Antibody mutations against Paenibacillus YjcQ

The surface of Paenibacillus YjcQ covered by this antibody Fv comprised a hydrophobic patch on two strands, the loop joining them and a neighboring helix rich in basic residues. All structures and outcomes here are predictions from a structural model, plausible but never checked by experiment.

Target sequence: MRVGYSILKEIHNNEFTPEAKDYGLEDHEFIRMVKLLEKKGYLENILIVGDFFSLKQTKLTIKGIHFLAEHSDLDIHYPTSRSERIAWIQEDKRMYSNGAE

Starting design: VH: DVQLQESGPSLVKPSQTLSLTCSVTGDSITNNAWSWIRKFPGNRLEYMGFVFDEENIRYNPSLKSRISITRDTSKNQYYLDLNSVTTEDTATYYCANANFQYWGQGTLVTVSA VL: DIVLTQSPATLSVTPGNSVSLSCRASQSVHFLLHWYQQKSHESPRLLIKYSDNRESGIPSRFSGSGSGTDFTLSINSVETEDFGMYFCQQNFSSNLTFGGGTKLEIK

The two are predicted to dock like this:
Amino acid sequence: MRVGYSILKEIHNNEFTPEAKDYGLEDHEFIRMVKLLEKKGYLENILIVGDFFSLKQTKLTIKGIHFLAEHSDLDIHYPTSRSERIAWIQEDKRMYSNGAE
Amino acid sequence: DVQLQESGPSLVKPSQTLSLTCSVTGDSITNNAWSWIRKFPGNRLEYMGFVFDEENIRYNPSLKSRISITRDTSKNQYYLDLNSVTTEDTATYYCANANFQYWGQGTLVTVSA
Amino acid sequence: DIVLTQSPATLSVTPGNSVSLSCRASQSVHFLLHWYQQKSHESPRLLIKYSDNRESGIPSRFSGSGSGTDFTLSINSVETEDFGMYFCQQNFSSNLTFGGGTKLEIK
Repeated sequence: MRVGYSILKEIHNNEFTPEAKDYGLEDHEFIRMVKLLEKKGYLENILIVGDFFSLKQTKLTIKGIHFLAEHSDLDIHYPTSRSERIAWIQEDKRMYSNGAE
Repeated sequence: DVQLQESGPSLVKPSQTLSLTCSVTGDSITNNAWSWIRKFPGNRLEYMGFVFDEENIRYNPSLKSRISITRDTSKNQYYLDLNSVTTEDTATYYCANANFQYWGQGTLVTVSA
Repeated sequence: DIVLTQSPATLSVTPGNSVSLSCRASQSVHFLLHWYQQKSHESPRLLIKYSDNRESGIPSRFSGSGSGTDFTLSINSVETEDFGMYFCQQNFSSNLTFGGGTKLEIK
């Protein structure tokens, strides 16, 4: 939940492009998260071409904007710094497992 | 609907530059990344490279010394230049967007003396 | 480069039967593997993206599976319009590569 939320929020804010390292992920794990957001209908105009990855022209769909609004409680403690995102994500262990963790 | 159309010569002599144009209709080329692919005799497909914008262009390493891919946003076109061709460059050339969802119909280019 | 090996090279099938086409990568491409159909005198057509995501407008008889190095395109109840070439393509490495193709033909 939190990784997906942060990716959508940062794309929407358009201050900088989120990267795998912002979340402690390998590139293929990050691409999988972006694909999941695309599959859920939250994003459009995603570019993945080999080792080139760009979210520059990626935008939230109307459904993606509604998702941010539905989960706006996550904004309360949302980090202002890129370096704090891993810690913020680790507060919600559901983001790292298919089950209990 | 997005449509792509290749244009250019069907015959090029060895050592010359092969130059192709892809015309895009139905959307602005600034809304995607655009690639060139070629199909050799025998059905082997080869990715040649893509252009996203003037700072983000990528080439197949095997072609990097001879290839140039550029775009002209005012004409909604992008281009392939392949220098110093040999008979090994004989192929059907396709333009496509970078995720290969939209393809042109292809143009056969023969390299022979 | 990542080599994609497709098998069989040719697959003969009677319409109505089901088939599976194989694509094996020389190293892991995770889920960044796509499938294309190319009929005679036509351009390639994207069928399946990211191993298992059917492209919009593609019939449900087409499905994809696999991850890592071994991938399968399945066609349930083959129809006459399905005959042609099928290619896999990886979008994992800096140099995108295609498989050699499988020709699906009428038995």

Antibody residues carry H: for the heavy chain or L: for the light chain, numbered sequentially along each; unprefixed residues belong to the target. Initially, H:Ala33, H:Phe50, H:Phe52, H:Asn56 and L:Leu96 covered the strand patch of Leu47, Val49 and Phe52. L:Asn91 hydrogen-bonded to the backbone of Ile48 and Gly50, and L:Phe31 rested against Lys35 on the helix.

Trial 1 made L:F92Y in CDR-L3, where the phenylalanine had grazed Gly50. Computed binding hardly changed, and the starting design remained the running best. The tyrosine only brushed Arg32, so its hydroxyl apparently found no useful partner.

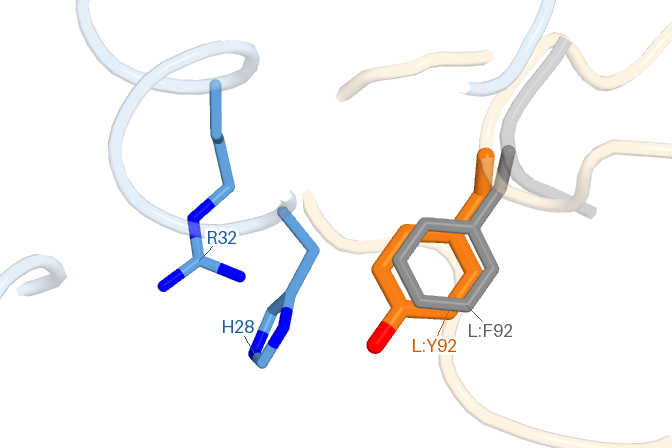
L:F92Y near His28 and Arg32, with the old side chain gray, the new one orange and target residues blue. These views use one predicted model apiece and draw its polar contacts as dashes; a bond that most other predictions lack is treated as absent in the text.

Trial 2 combined H:F50L, L:F31A and L:N91M, whose original residues had contacted Val49 and Phe52, Lys35, and Ile48 through Gly50, respectively. Computed binding went down. The leucine scarcely reached Val49, the alanine lost the helix, and the methionine lay against Val49 but hydrogen-bonded only through its backbone. Lost aromatic packing and the missing amide may both have mattered.

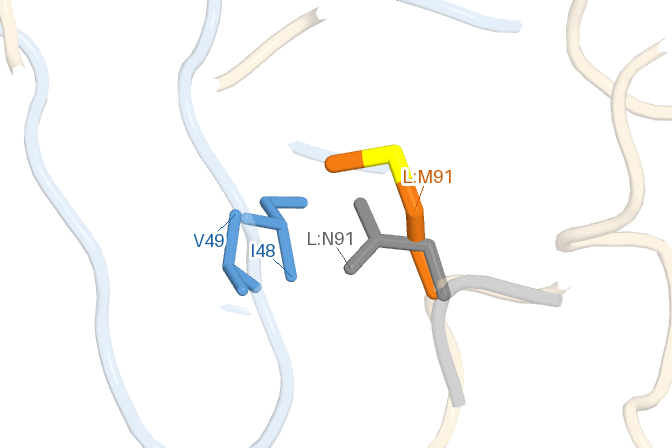
L:N91M beside Ile48 and Val49.

Trial 3 introduced L:H30Y, L:S93A and L:S94K. The histidine had lacked a steady contact, and both serines had skimmed Gly50 and Asp51. The set was predicted to improve binding and became the running best. L:Tyr30 packed against and hydrogen-bonded to Arg32, L:Lys94 formed a salt bridge with Asp51, and L:Ala93 stayed marginal. Either new interaction could explain the gain.

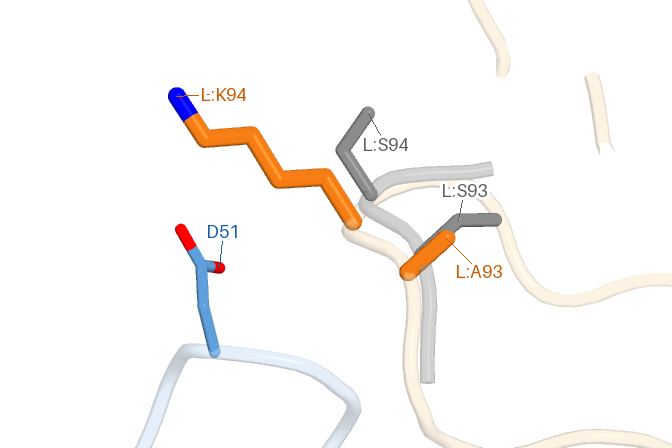
L:S94K and L:S93A near Asp51.

Trial 4 tested H:F50H, H:F52K and L:F31L. The heavy-chain rings had covered the strand patch and Ser54, while L:Phe31 had met Lys35, Leu36 and Lys39. Computed binding went down sharply, and the antibody could not be placed reliably. Polar or charged groups probably suited the hydrophobic patch poorly.

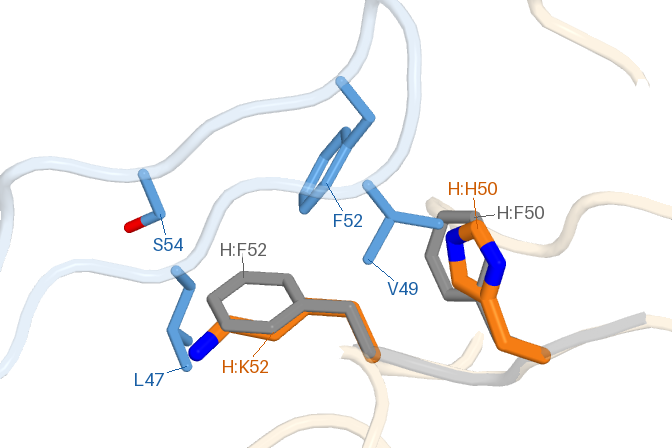
H:F52K and H:F50H with Leu47, Val49, Phe52 and Ser54.

Trial 5 made H:F52Y alone, altering a CDR-H2 ring that had touched Leu47, Phe52 and Ser54. Computed binding stayed level, and the mutation was not kept. Tyrosine preserved the hydrophobic packing and hydrogen-bonded to Ser54, perhaps merely replacing a bond to water.

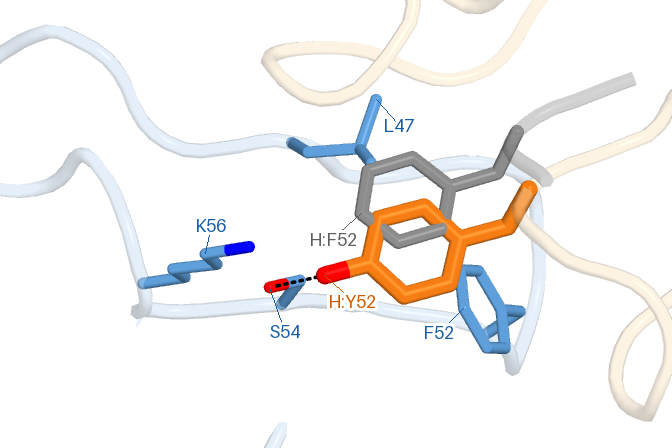
H:F52Y among Leu47, Phe52, Ser54 and Lys56.

Trial 6 joined H:N31Q, L:F31E and L:L96G, at residues that had hydrogen-bonded to Gln57, lain along the helix and covered Val49, respectively. Together they were predicted to impair binding. The glutamate paired with Arg32, but the glutamine only grazed Gln57, the glycine lost Val49, and L:Asn91 lost its side-chain bond to Gly50. One salt bridge apparently could not repay those losses.

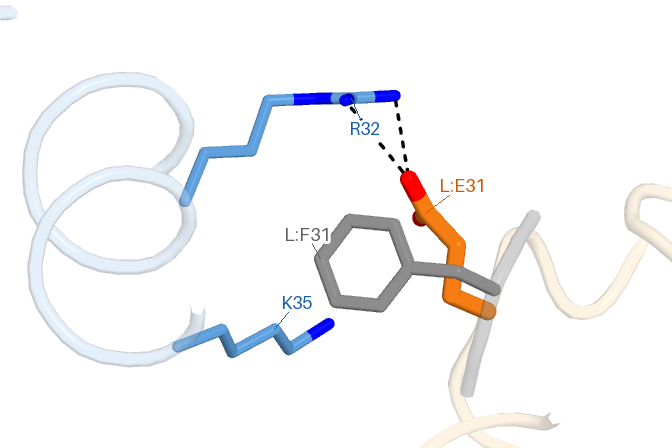
L:F31E near Arg32 and Lys35.

Trial 7 brought in H:R58Y, L:Y30I and L:F31L. The arginine had leaned on target Phe52, and the CDR-L1 rings had spanned the helix from Arg32 to Lys39. Computed binding went down steeply. Of the new residues, only the leucine held a contact, with Lys39. Reduced helix coverage plausibly contributed, despite a new salt bridge from L:Lys49 to Glu38.

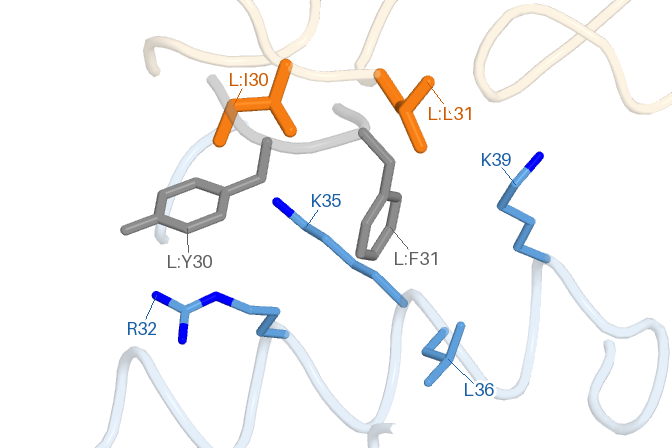
L:F31L and L:Y30I with Arg32, Lys35, Leu36 and Lys39.

Trial 8 made L:F31N, L:L32I and L:Y50R. All three original residues had touched Lys35, and the tyrosine had also hydrogen-bonded to Glu38 and Lys39. The combination was predicted to impair binding. None of the replacements kept a stable contact. Two rings that had lain against lysine side chains were gone, and the basic helix may have repelled the arginine.

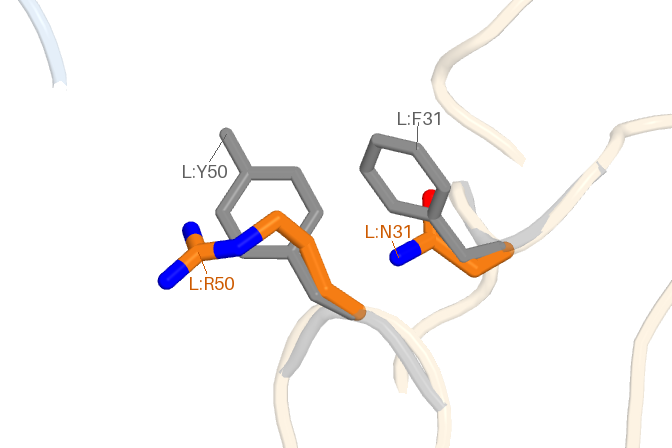
Close-up of L:Y50R and L:F31N.

Trial 9 tested L:L96F at a CDR-L3 contact with Val49. Computed binding went down. The ring still met Val49, but L:Asn91 lost its hydrogen bond to the Gly50 backbone. Since glycine had accompanied a similar loss, leucine's particular shape probably helped position that bond.

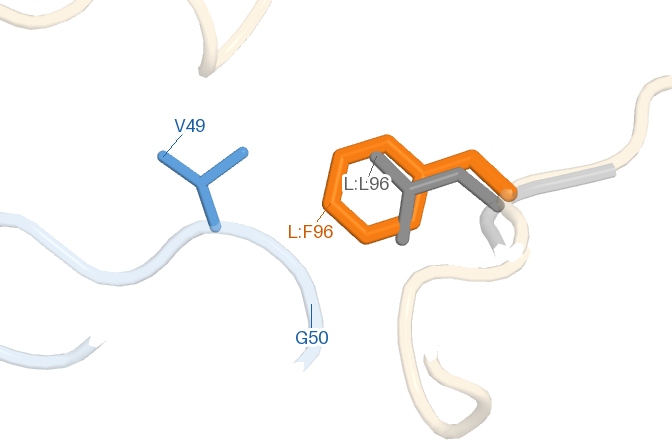
L:L96F beside Val49 and Gly50.

Trial 10 combined H:A98L, L:F92L and L:L96M. H:Ala98 and L:Leu96 had sat against Val49, while L:Phe92 had brushed Arg32 and Gly50. These mutations were predicted to impair binding. H:Leu98 reached the whole strand patch and the methionine retained Val49, yet the bond from L:Asn91 to Gly50 disappeared again. Altered packing may have displaced the target loop.

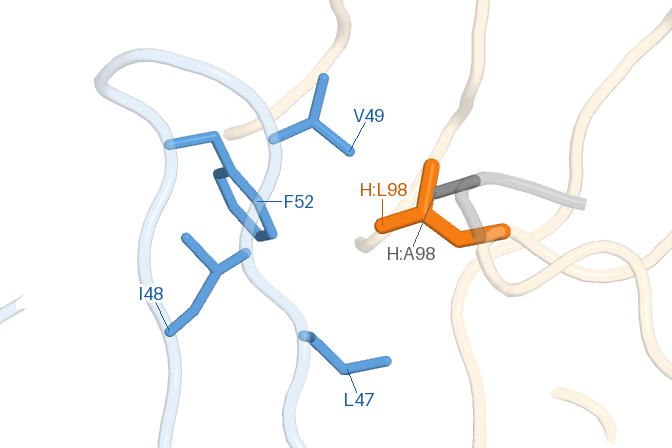
H:A98L with Leu47, Ile48, Val49 and Phe52.

Trial 11 introduced H:R58L, L:F31T and L:K94Q at contacts with target Phe52, the helix and Asp51, respectively. Computed binding went down. Leucine and threonine found no lasting partners, and neutral glutamine could not keep the Asp51 salt bridge. Lost packing and lost charge pairing were both plausible causes.

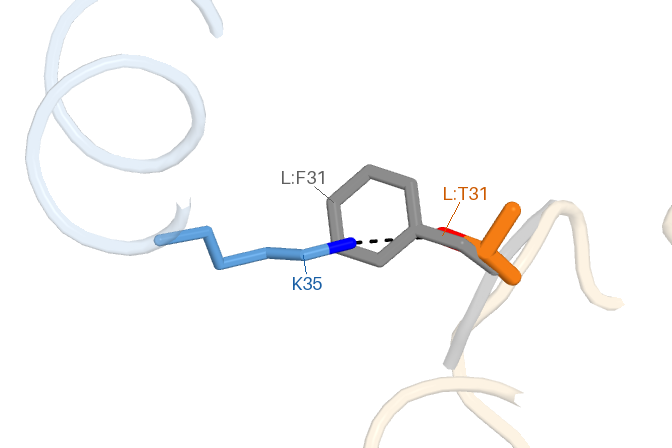
L:F31T near Lys35.

Trial 12 made H:A33T, L:Y50F and L:N91G. The alanine had grazed Leu47, the tyrosine had hydrogen-bonded to Glu38 and Lys39, and the asparagine to Lys35 and Gly50. The set was predicted to impair binding. Threonine gained hydrogen bonds to Gln57, but phenylalanine lacked the hydroxyl for Glu38, and glycine held Gly50 only through its backbone. The deleted polar groups may have been worth more than the added one.

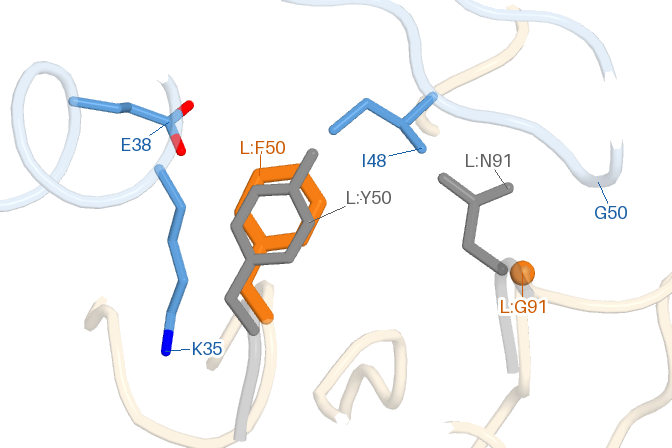
L:Y50F and L:N91G with Lys35, Glu38, Ile48 and Gly50.

Trial 13 paired H:F52Y with L:N53D and L:E55D in CDR-L2. The phenylalanine had covered Leu47, Phe52 and Ser54, the asparagine had bonded to the Lys39 backbone, and the glutamate had lacked a steady partner. Computed binding went up, and all three entered the running best. L:Asp53 formed a salt bridge with Lys39 as L:Asp52 lost its own, while L:Asp55 remained unengaged. Because H:F52Y alone had been neutral, the new charge pair was a plausible, though unisolated, cause.

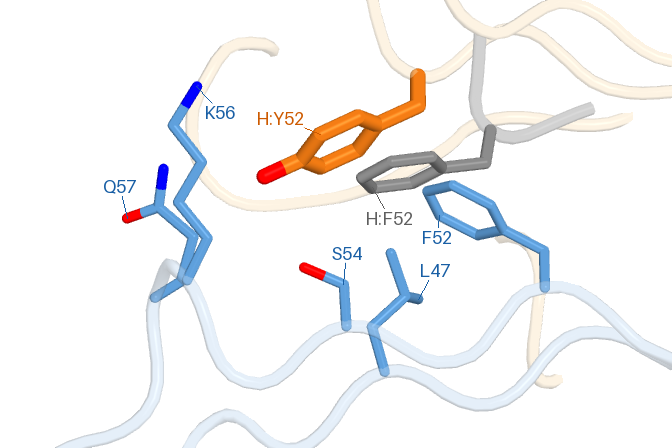
H:F52Y with Leu47, Phe52, Ser54, Lys56 and Gln57.

Trial 14 tested H:T30A, H:Y52V and L:D53M, replacing a faint Gln57 contact, the ring over Leu47 and Phe52, and the charge partner of Lys39. Computed binding went down. The alanine lost Gln57, but valine and methionine kept their predecessors' neighbors, and L:Asp52 recovered its salt bridge. The contacts did not clearly explain the decline.

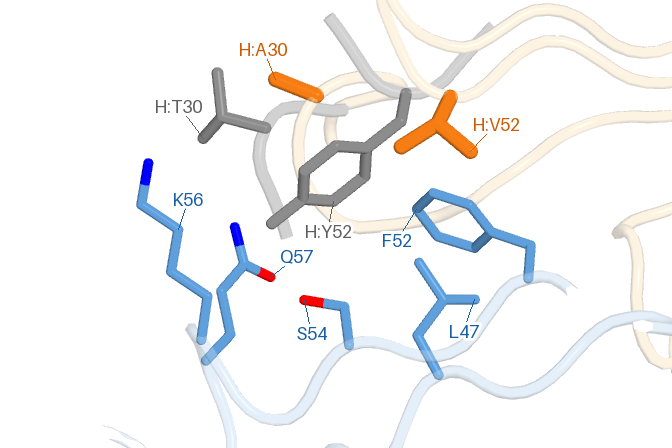
H:Y52V and H:T30A with Leu47, Phe52 and Gln57.

Trial 15 repeated L:F92Y, with the phenylalanine now skimming Gly50 and Asp51. Computed binding was essentially unchanged, as was the running best. Tyrosine remained equally peripheral, and a new salt bridge from H:Arg58 to Asp51 brought no evident benefit.

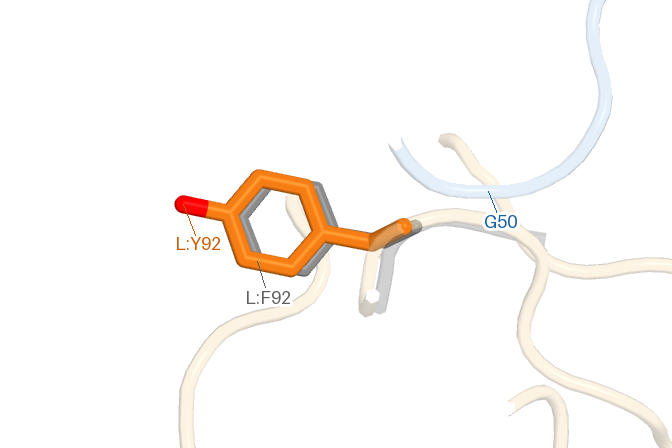
L:F92Y near Gly50.

Trial 16 made H:A98G, removing a CDR-H3 methyl group that had pressed against Val49. This was predicted to improve binding and was carried forward. Glycine only brushed the strand, but H:Asn99 gained a hydrogen bond to the Ile46 backbone, H:Asn31 met Gln57, and L:Leu96 reached Gly50. Extra room or backbone freedom probably let the surrounding residues settle closer.

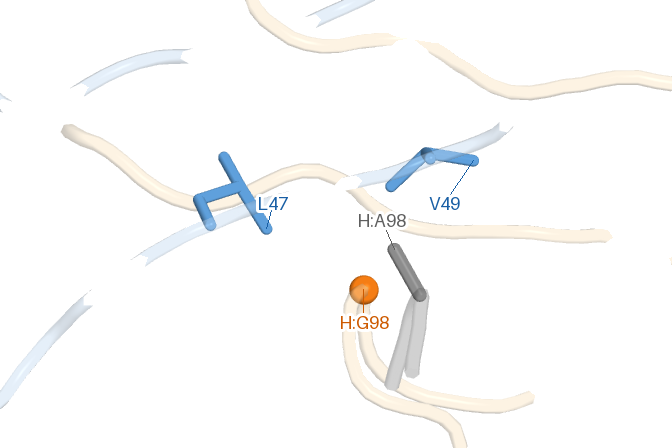
H:A98G beside Leu47 and Val49.

Trial 17 combined H:F50R, H:G98D and L:K94R. The phenylalanine had covered Val49 and Phe52, the glycine had skirted Leu47 through Val49, and the lysine had lain against Asp51. The set was predicted to impair binding severely. No dependable bound arrangement emerged, possibly because two new charges faced the hydrophobic patch.

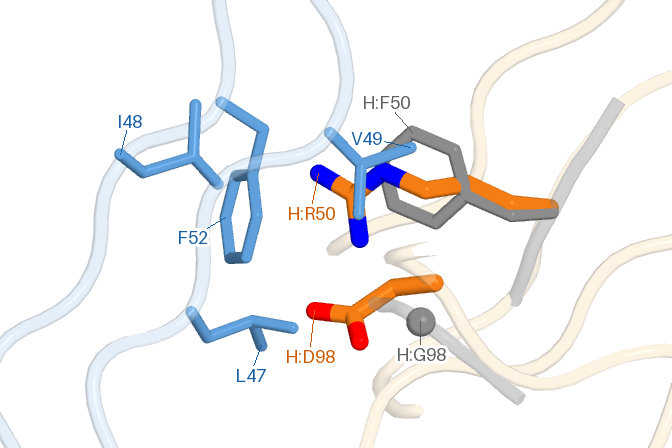
H:F50R and H:G98D with Leu47, Ile48, Val49 and Phe52.

Trial 18 introduced H:N99S, H:Q101S and L:F92Y. The asparagine had bonded to Ile46, the glutamine had lacked a stable contact, and the phenylalanine had grazed Gly50 and Asp51. Computed binding held steady, and the set was not kept. Neither serine engaged the target, but a backbone hydrogen bond between L:Tyr92 and Asp51 may have offset the loss.

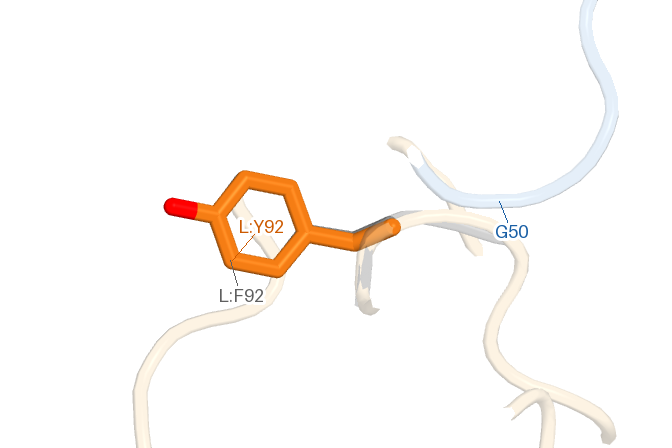
L:F92Y beside Gly50.

The overall best design came from trial 16 and carried H:F52Y, H:A98G, L:H30Y, L:N53D, L:E55D, L:S93A and L:S94K. Its computed binding was far above that of the start, with moderate confidence in the modelled interface.

Final design: VH: DVQLQESGPSLVKPSQTLSLTCSVTGDSITNNAWSWIRKFPGNRLEYMGFVYDEENIRYNPSLKSRISITRDTSKNQYYLDLNSVTTEDTATYYCANGNFQYWGQGTLVTVSA VL: DIVLTQSPATLSVTPGNSVSLSCRASQSVYFLLHWYQQKSHESPRLLIKYSDDRDSGIPSRFSGSGSGTDFTLSINSVETEDFGMYFCQQNFAKNLTFGGGTKLEIK

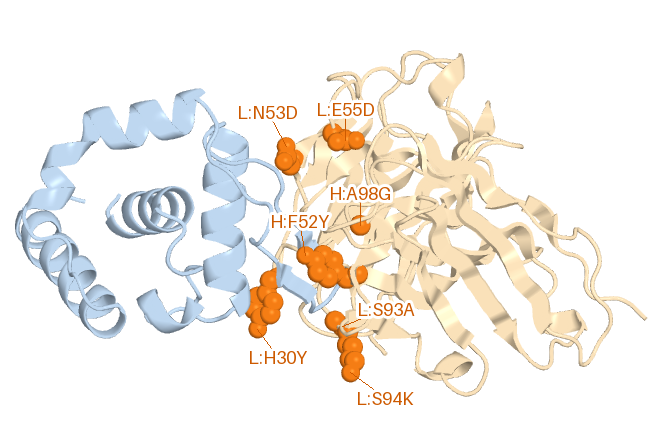
The final complex, with the target pale blue, the binder pale orange and mutated side chains as orange spheres.

The predictions favored hydrophobic cover for Leu47, Val49 and Phe52, supplied by H:Phe50, phenylalanine or tyrosine at H:52, and L:Leu96. Fit appeared to matter more than bulk: as single mutations, glycine at H:98 improved computed binding and phenylalanine at L:96 impaired it. The amide of L:Asn91 suited the Ile48 and Gly50 backbone, whereas L:92 accepted either phenylalanine or tyrosine.

Along the helix, the predictions favored aromatic residues at L:30, L:31 and L:50 and an aspartate at L:53 near Lys39, with a lysine at L:94 beside Asp51 in the loop. These preferences rested on combined mutations, and neither salt bridge persisted in the final model. The predictions argued against placing charges over the strand patch or disturbing the backbone bonds made by L:Asn91. Every set that removed L:Phe31 also lowered computed binding, although that position was never tested alone.